This site asks a binder to satisfy an exposed strand's backbone hydrogen bonds, cover the proline-rich nonpolar patches beside it, and accommodate surrounding charges of both signs. The target was a peptidase S24/S26A/S26B/S26C domain-containing protein from Hyphomicrobiales, and its partner was an 87-residue minibinder. All structures and binding outcomes here came from computation, and none was measured.

Target sequence: MLSRWLQEALEASGVSQSELSRRLTEALGRSIDRAAVNKMAKGTRAIAGDELIAIQTITGMEAPSEIQVPLKGRVGAGQQVEAIDNGDIDTVPAPRDSKPGTVAVEVSGTSMFPALEDGYLLYYSKQLPPAEMVNRRAVVQLADGRIFVKIVRPGSSPDVWTLQSVNALFEDMNDQIVEWAAPIDWIRPR

Starting binder, the initial lead: SKEIKEFKKLLKIIIFPSVAGGYYVNVDLMYKTREKLNIKQIKIFFEEFKKKINKLIKEEPEEKKSLEKLLLFFKIEAEERIAELKQ

The predicted pose of the binder on its target:
């Protein structure tokens, strides 16, 4: 994302990688050599916030600051995700370094209180086998299609899982068949 | 110490502001970091996180509620990990 923006900014402005290196070093007061600029352009080096602002000033091209990702709905201990499927997909901001396919869900209710409060945005990108999520908080989908935020624990046999809430008022969901579990990449409190 | 300096460096990339307001937390990096730490190190890491949050509250008082929620979240995460390691 930002690497493509940097390439376009240099092309449009006529600023070379060498010239950008010199002007960034001067502007920021730390050495940013041409190899570092080249890695930024190739996407193998992250662009820091102060570097981003300076590049915008030097090249005259505004960078994308955040991306928009789909908001899939609300999740909780006993609540299902309700997808918005009427053609107008709700979106929320996400970090510009989000993995491809990142989506968000909003925490609803108190099942994860106090660790994850009502209104938190949880971002995930990968649907994994539940075995890879043992002892971690995850967005999980059960065989019946319901989606929850739970701590994944081993069940009574290798093919089933116990899903725990941190809130003791909610009972464990024992020996559930889990379609997938997604690690939480980012959290944004509201 | 060397350990504290490393934790401060990590915390700069774990928690960062949103352009739209509020803060993001890189949970994947936080989890991967804590998986490698013993109980003493987890406590030190949380204290450095707490210091960072308190500094951000002073700098942006309007974000106090959001930042206090982040502090509570990671306090609970640290306590749960410590309890897991004591088993």
């Amino acid at each position: 994302m930002l690497s493509r923006w940097l390439q376009e900014a240099l092309e449009a402005s006529g600023v070379s990688q060498s010239e950008l290196s010199r002007r960034l070093t001067e502007a920021l007061g730390r050495s940013i050599d041409r190899a570092a600029v080249n890695k930024m352009a190739k996407g193998t080096r992250a662009i820091a916030g102060d570097e981003l602002i300076a590049i915008q000033t030097i090249t005259g091209m505004e960078a994308p600051s955040e991306i928009q990702v789909p908001l899939k709905g609300r999740v909780g201990a006993g609540q299902q995700v309700e997808a918005i499927d009427n053609g107008d997909i709700d979106t929320v901001p996400a970090p510009r370094d989000s993995k491809p396919g990142t989506v968000a869900v909003e925490v609803s209710g108190t099942s994860m209180f106090p660790a994850l409060e009502d209104g938190y945005l949880l971002y995930y990108s990968k649907q994994l086998p539940p075995a890879e999520m043992v002892n971690r908080r995850a967005v999980v989908q059960l065989a019946d299609g319901r989606i929850f935020v739970k701590i994944v624990r081993p069940g009574s046999s290798p093919d089933v899982w116990t899903l725990q809430s941190v809130n003791a008022l909610f009972e464990d969901m024992n020996d559930q068949i889990v379609e997938w579990a997604a690690p939480i990449d980012w959290i944004r409190p509201r | 110490s060397k350990e504290i300096k490393e934790f401060k460096k990590l915390l700069k990339i774990i928690i960062f502001p949103s352009v739209a307001g509020g803060y993001y937390v890189n949970v994947d990096l936080m989890y991967k970091t804590r998986e490698k730490l013993n109980i003493k190190q987890i406590k030190i890491f949380f204290e450095e996180f707490k210091k960072k949050i308190n500094k951000l509250i002073k700098e942006e008082p309007e974000e106090k509620k959001s930042l206090e929620k982040l502090l509570l979240f990671f306090k609970i995460e640290a306590e749960e990990r410590i309890a897991e390691l004591k088993q």

## Candidate 1: S18Y and Y31D

Introduced together, S18Y and Y31D roughly conserved predicted affinity and were not kept. On the binder's first strand, Ser18 had hydrogen-bonded to target Glu66, whereas Tyr18 lay against Glu66 and Arg188. The binder shifted, and its Ala20 and Gly21 lost backbone hydrogen bonds to those residues, perhaps offsetting the new packing. Position 31, in the second helix, made no lasting contact either way.

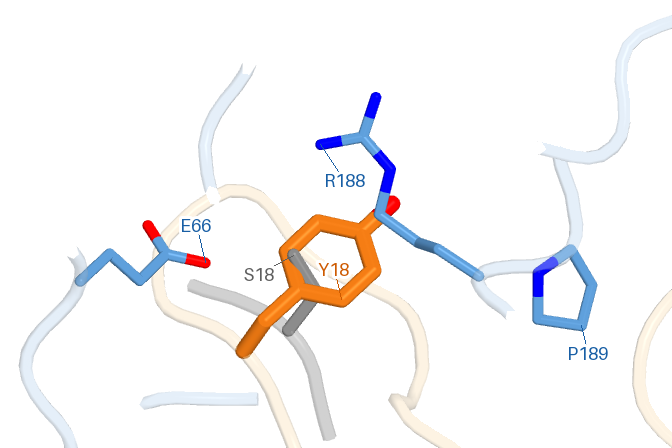
S18Y is shown near target Glu66, Arg188 and Pro189, with the old side chain gray, the new one orange and target residues blue. Only one of the repeated predictions is pictured each time, with dashes for its possible hydrogen bonds; the description keeps to bonds found in a majority of the models.

## Candidate 2: Y31F

In the Y31F variant, the binder's modelled hold was essentially unchanged, so the current lead stayed. Neither ring engaged the target steadily, which probably explains why removing the hydroxyl mattered little.

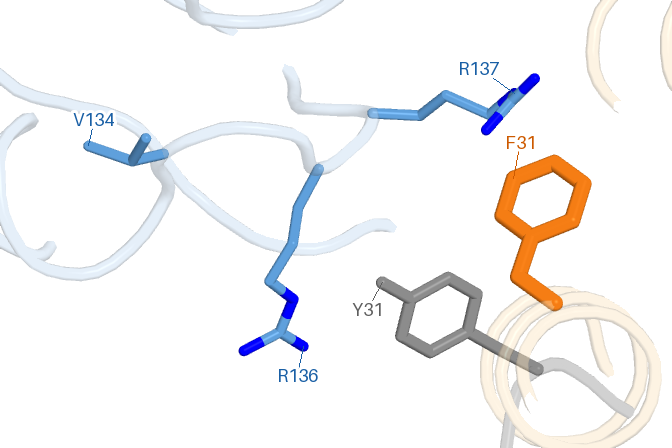
Y31F is shown with target Val134, Arg136 and Arg137.

## Candidate 3: S18I and Y24E

S18I with Y24E was predicted to be affinity-reducing and was dropped. Tyr24, on the binder's second strand, had nestled among target Glu66, Ala94, Pro95, Tyr123 and Arg188, hydrogen-bonding to Glu66 and the backbone of Pro93 and Ala94. Glutamate kept some packing and formed a salt bridge with Arg188, which binder Ile18 also touched. The pose moved, however, and binder residues 18, 19, 20 and 24 lost their hydrogen bonds to Glu66, a plausible source of the penalty.

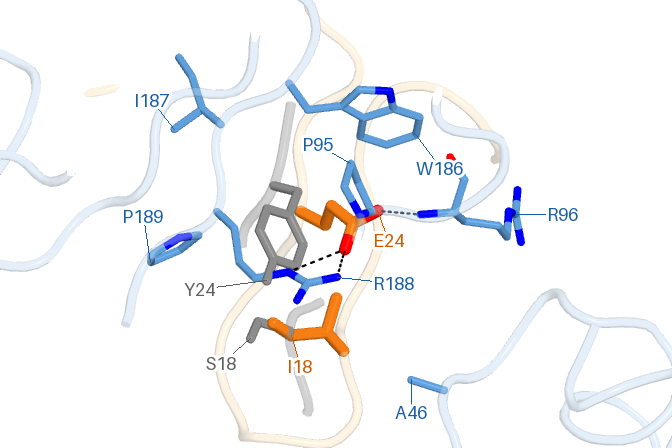
Y24E and S18I are shown with target residues including Pro95, Arg96, Trp186 and Arg188.

## Candidate 4: D28V and E84D

Against the current lead, D28V with E84D sharply lowered predicted affinity and was discarded. Asp28, in the binder's second helix, had only grazed target Arg136, Ile184 and Asp185, while Glu84 in the fourth helix had no stable partner. The variant could not be placed reliably, and those sparse contacts do not explain the loss.

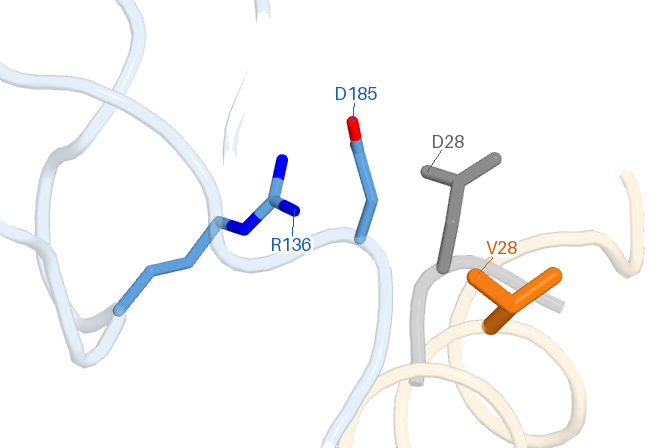
D28V is overlaid on the earlier pose beside target Arg136 and Asp185.

## Candidate 5: N26F and L70V

The prediction placed N26F with L70V far below the current lead, which was retained. Binder Asn26, on the second strand, had rested against target Trp186, and binder Leu70, in the fourth helix, against Pro189. No dependable complex emerged. Phenylalanine may have crowded the strand, or valine may have left a gap, but their effects could not be separated.

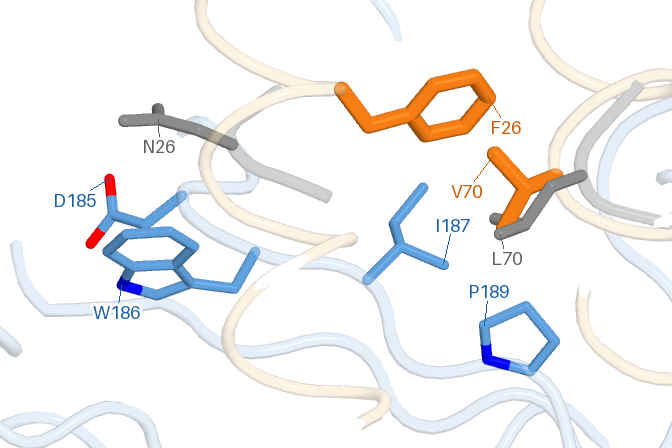
L70V and N26F are overlaid on the earlier pose with target Asp185, Trp186, Ile187 and Pro189.

## Candidate 6: F16A and Y24E

F16A and Y24E were expected to leave affinity about intact and were not adopted. Phe16, on the binder's first strand, had covered target Pro95 and Trp186; alanine reached only Trp186. Binder Glu24 again gave up the tyrosine's hydrogen bonds, but bonded to the backbone of target Arg96 and lay against Pro95, Trp186 and Arg188. Tyr24 was thus replaceable in this context, which cautions against blaming candidate 3 on Y24E alone.

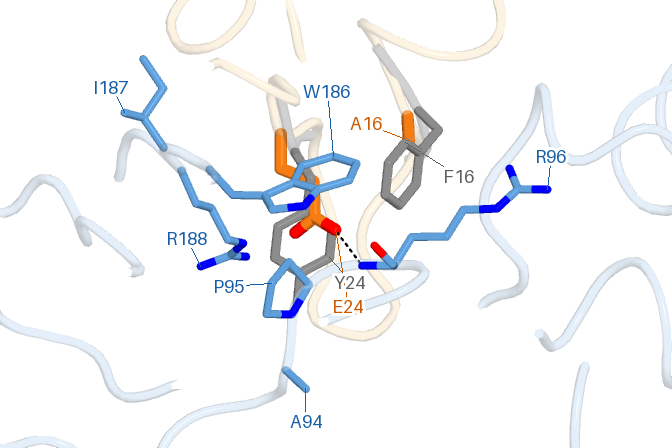
Y24E and F16A are shown with target residues including Pro95, Arg96, Trp186 and Arg188.

## Candidate 7: Y24M and V25E

Introduced together, Y24M and V25E severely compromised predicted affinity and were rejected. Binder Val25 had paired backbone to backbone with target Ile187, and the variant had no trustworthy placement. Methionine lacks the tyrosine's hydroxyl, and a carboxylate near nonpolar Ile187 may have disturbed the strand pairing, although neither cause was isolated.

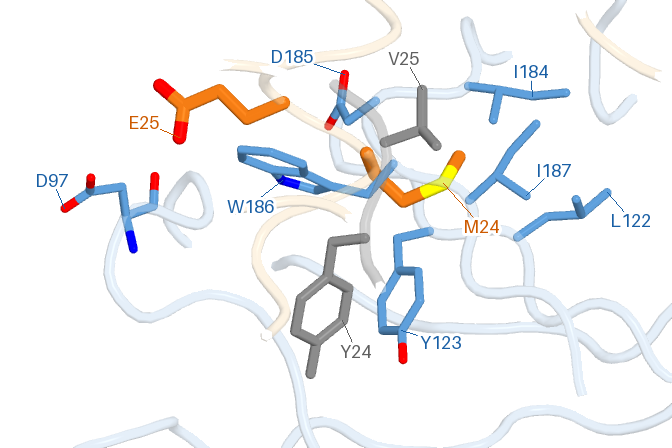
Y24M and V25E are overlaid on the earlier pose with target residues including Tyr123, Trp186 and Ile187.

## Candidate 8: Y23H

In the Y23H variant, the modelled hold was stronger, and it became the current lead. Either ring at this second-strand position merely brushed target Ile187, Arg188 and Pro189, so the benefit was probably indirect. The binder shifted, letting its Ser66 hydrogen-bond to target Tyr120 and the Arg190 backbone, while losing some helix packing and the salt bridge from its Lys69 to target Glu117.

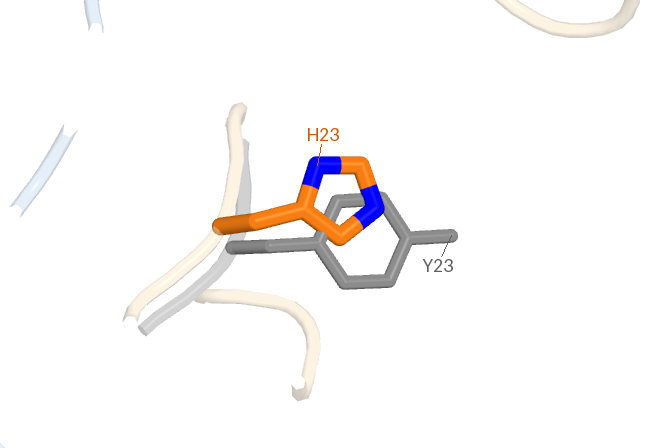
Y23H is shown with no target residue near enough to draw.

## Candidate 9: V25L and S66D

V25L with S66D was computed to be affinity-enhancing, and both mutations were carried forward. Binder Leu25 preserved the backbone pairing with target Ile187, while Asp66 exchanged the serine's hydrogen bonds for contact with target Pro189. Binder Asp28 gained a backbone bond to target Asp185, and binder Lys69 recovered its bridge to Glu117. The gain may have come from these adjustments elsewhere.

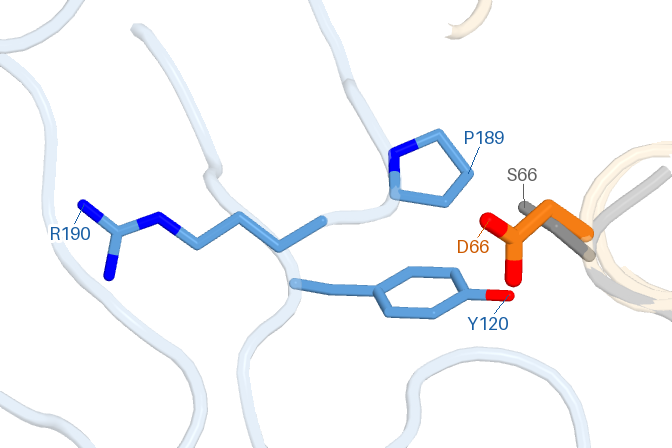
S66D is shown with target Tyr120, Pro189 and Arg190.

## Candidate 10: F16Y

Relative to the current lead, F16Y kept predicted affinity near baseline and was left out. The ring still covered target Pro95 and Trp186, and now also touched Pro64 and hydrogen-bonded to the Ser65 backbone. That bond may only have repaid the cost of taking the hydroxyl out of water.

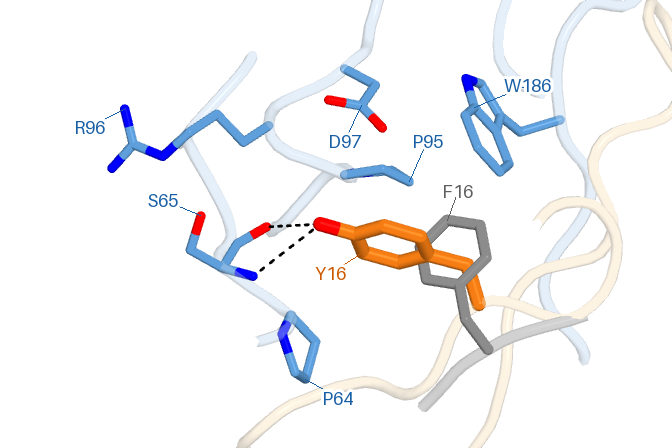
F16Y is shown with target residues including Pro64, Ser65, Pro95 and Trp186.

## Candidate 11: Y31D and K69Y

The prediction put Y31D with K69Y about level with the current lead, which stayed. In the binder's fourth helix, Tyr69 replaced the lysine's salt bridge to target Glu117 with a hydrogen bond, remained against Tyr120 and reached Pro114. Binder residue 31 lost a glancing contact with target Arg137. Added ring packing may have balanced the lost charge pair.

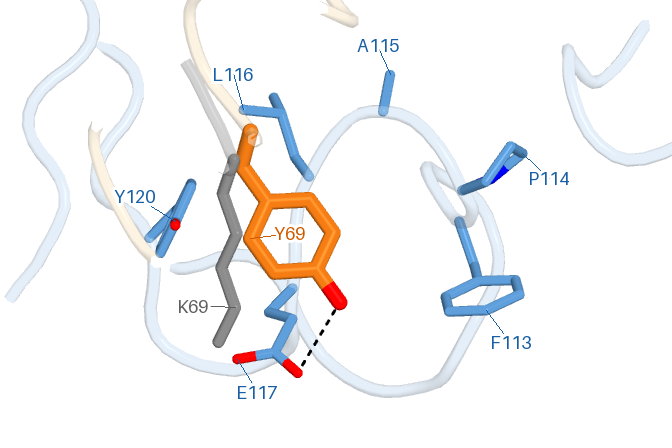
K69Y is shown with target residues including Pro114, Glu117 and Tyr120.

## Candidate 12: S18L and L25I

S18L and L25I were expected to lower affinity greatly, and neither was kept. Binder Ser18 had by now been hydrogen-bonding to both target Glu66 and Arg188; leucine held neither. Binder Ile25 kept the pairing with target Ile187 and added packing there, yet binder Phe16 came off Pro95 and Trp186. The damage appeared to centre on the first strand, though either mutation could have contributed.

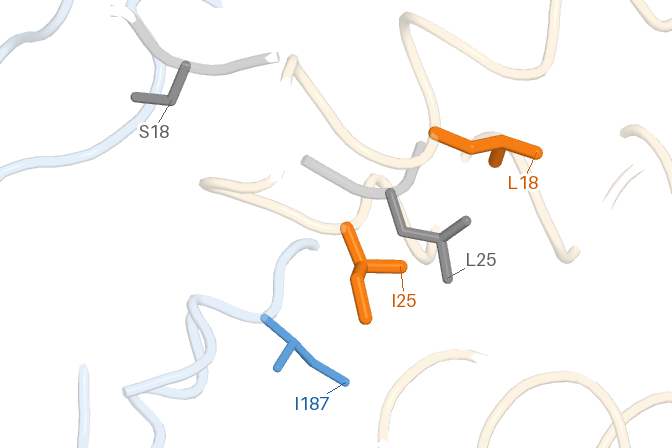
L25I and S18L are shown with target Ile187.

## Candidate 13: S18K and H23D

Introduced into the binder, S18K and H23D gave much poorer predicted affinity and were set aside. Lys18 found no steady partner, while Asp23 skimmed the target as histidine had. Binder Phe16 again lost its packing, and Val19 its backbone bond to target Glu66. The resemblance to candidate 12 suggests that the small serine helped seat the first strand in this lead.

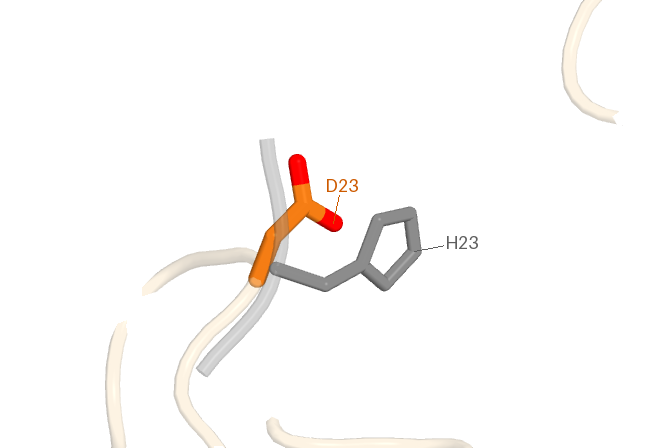
H23D is shown with no target residue within drawing distance.

## Candidate 14: E35Q and I76W

With E35Q and I76W, the binder's modelled hold was stronger, and both entered the current lead. In the fourth helix, Ile76 had scarcely reached target Ala115 and Val166, whereas tryptophan packed against both and against Pro114. Binder Tyr31 also gained packing and a hydrogen bond with target Arg136. Position 35, in the second helix, had no steady contact before or after, making the indole's nonpolar coverage the likelier, though unisolated, cause.

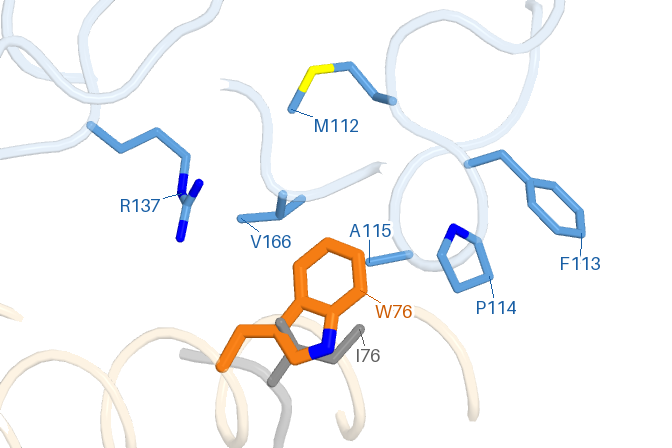
I76W is shown with target residues including Pro114, Ala115 and Val166.

## Candidate 15: Y31E and D66S

Y31E with D66S was an affinity-reducing change in the model and was not taken up. Binder Glu31 formed a salt bridge with target Arg136 in place of the tyrosine's packing and hydrogen bond. Binder Ser66 still touched target Pro189 but lacked the hydrogen bond and packing that aspartate had by then made with Tyr120. The new charge pair apparently did not cover the losses.

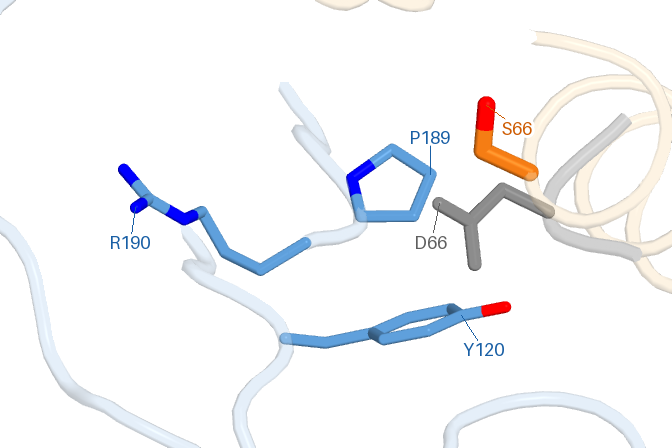
D66S is shown with target Tyr120, Pro189 and Arg190.

## What the target wants from a binder

Candidate 14 was the best overall, carrying Y23H, V25L, E35Q, S66D and I76W. It was predicted to bind far better than the start, with a confidently modelled interface.

Final sequence: SKEIKEFKKLLKIIIFPSVAGGHYLNVDLMYKTRQKLNIKQIKIFFEEFKKKINKLIKEEPEEKKDLEKLLLFFKWEAEERIAELKQ

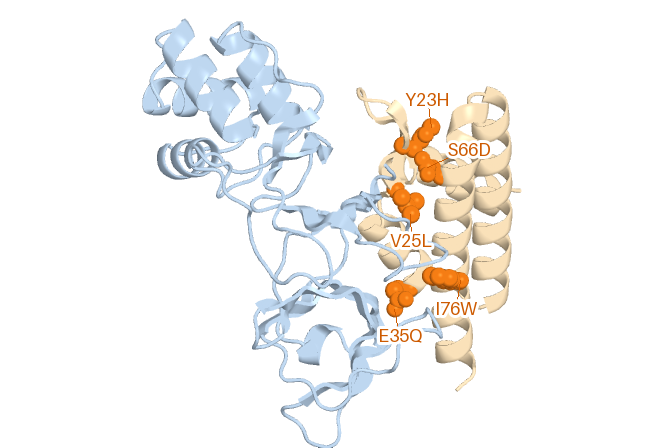
The final complex is shown with the target pale blue, the binder pale orange and side chains that differ from the start as orange spheres.

The predictions favored backbone pairing from binder positions 25, 27 and 28 to target Ile187 and Asp185, with nonpolar Leu25 and Val27. Nearby, they favored histidine at 23 and a small hydrogen-bonding serine at 18 to meet target Glu66 and Arg188. Rings at binder 16 and 24 covered target Pro95, although one joint replacement was tolerated.

Along the binder's helices, the preferred design used Leu70, Phe73 and a broad Trp76 to cover nonpolar surface. Its Tyr31 and Asp66 hydrogen-bonded to target Arg136 and Tyr120, while its Lys69, Glu77 and Glu80 complemented target Glu117, Arg137 and Arg153, respectively.

The predictions argued against isoleucine, leucine or lysine at 18, glutamate at 25, and the pairs D28V with E84D, N26F with L70V, and Y31E with D66S. Every one of these warnings came from a double mutation, so each applies most firmly to the combination tried.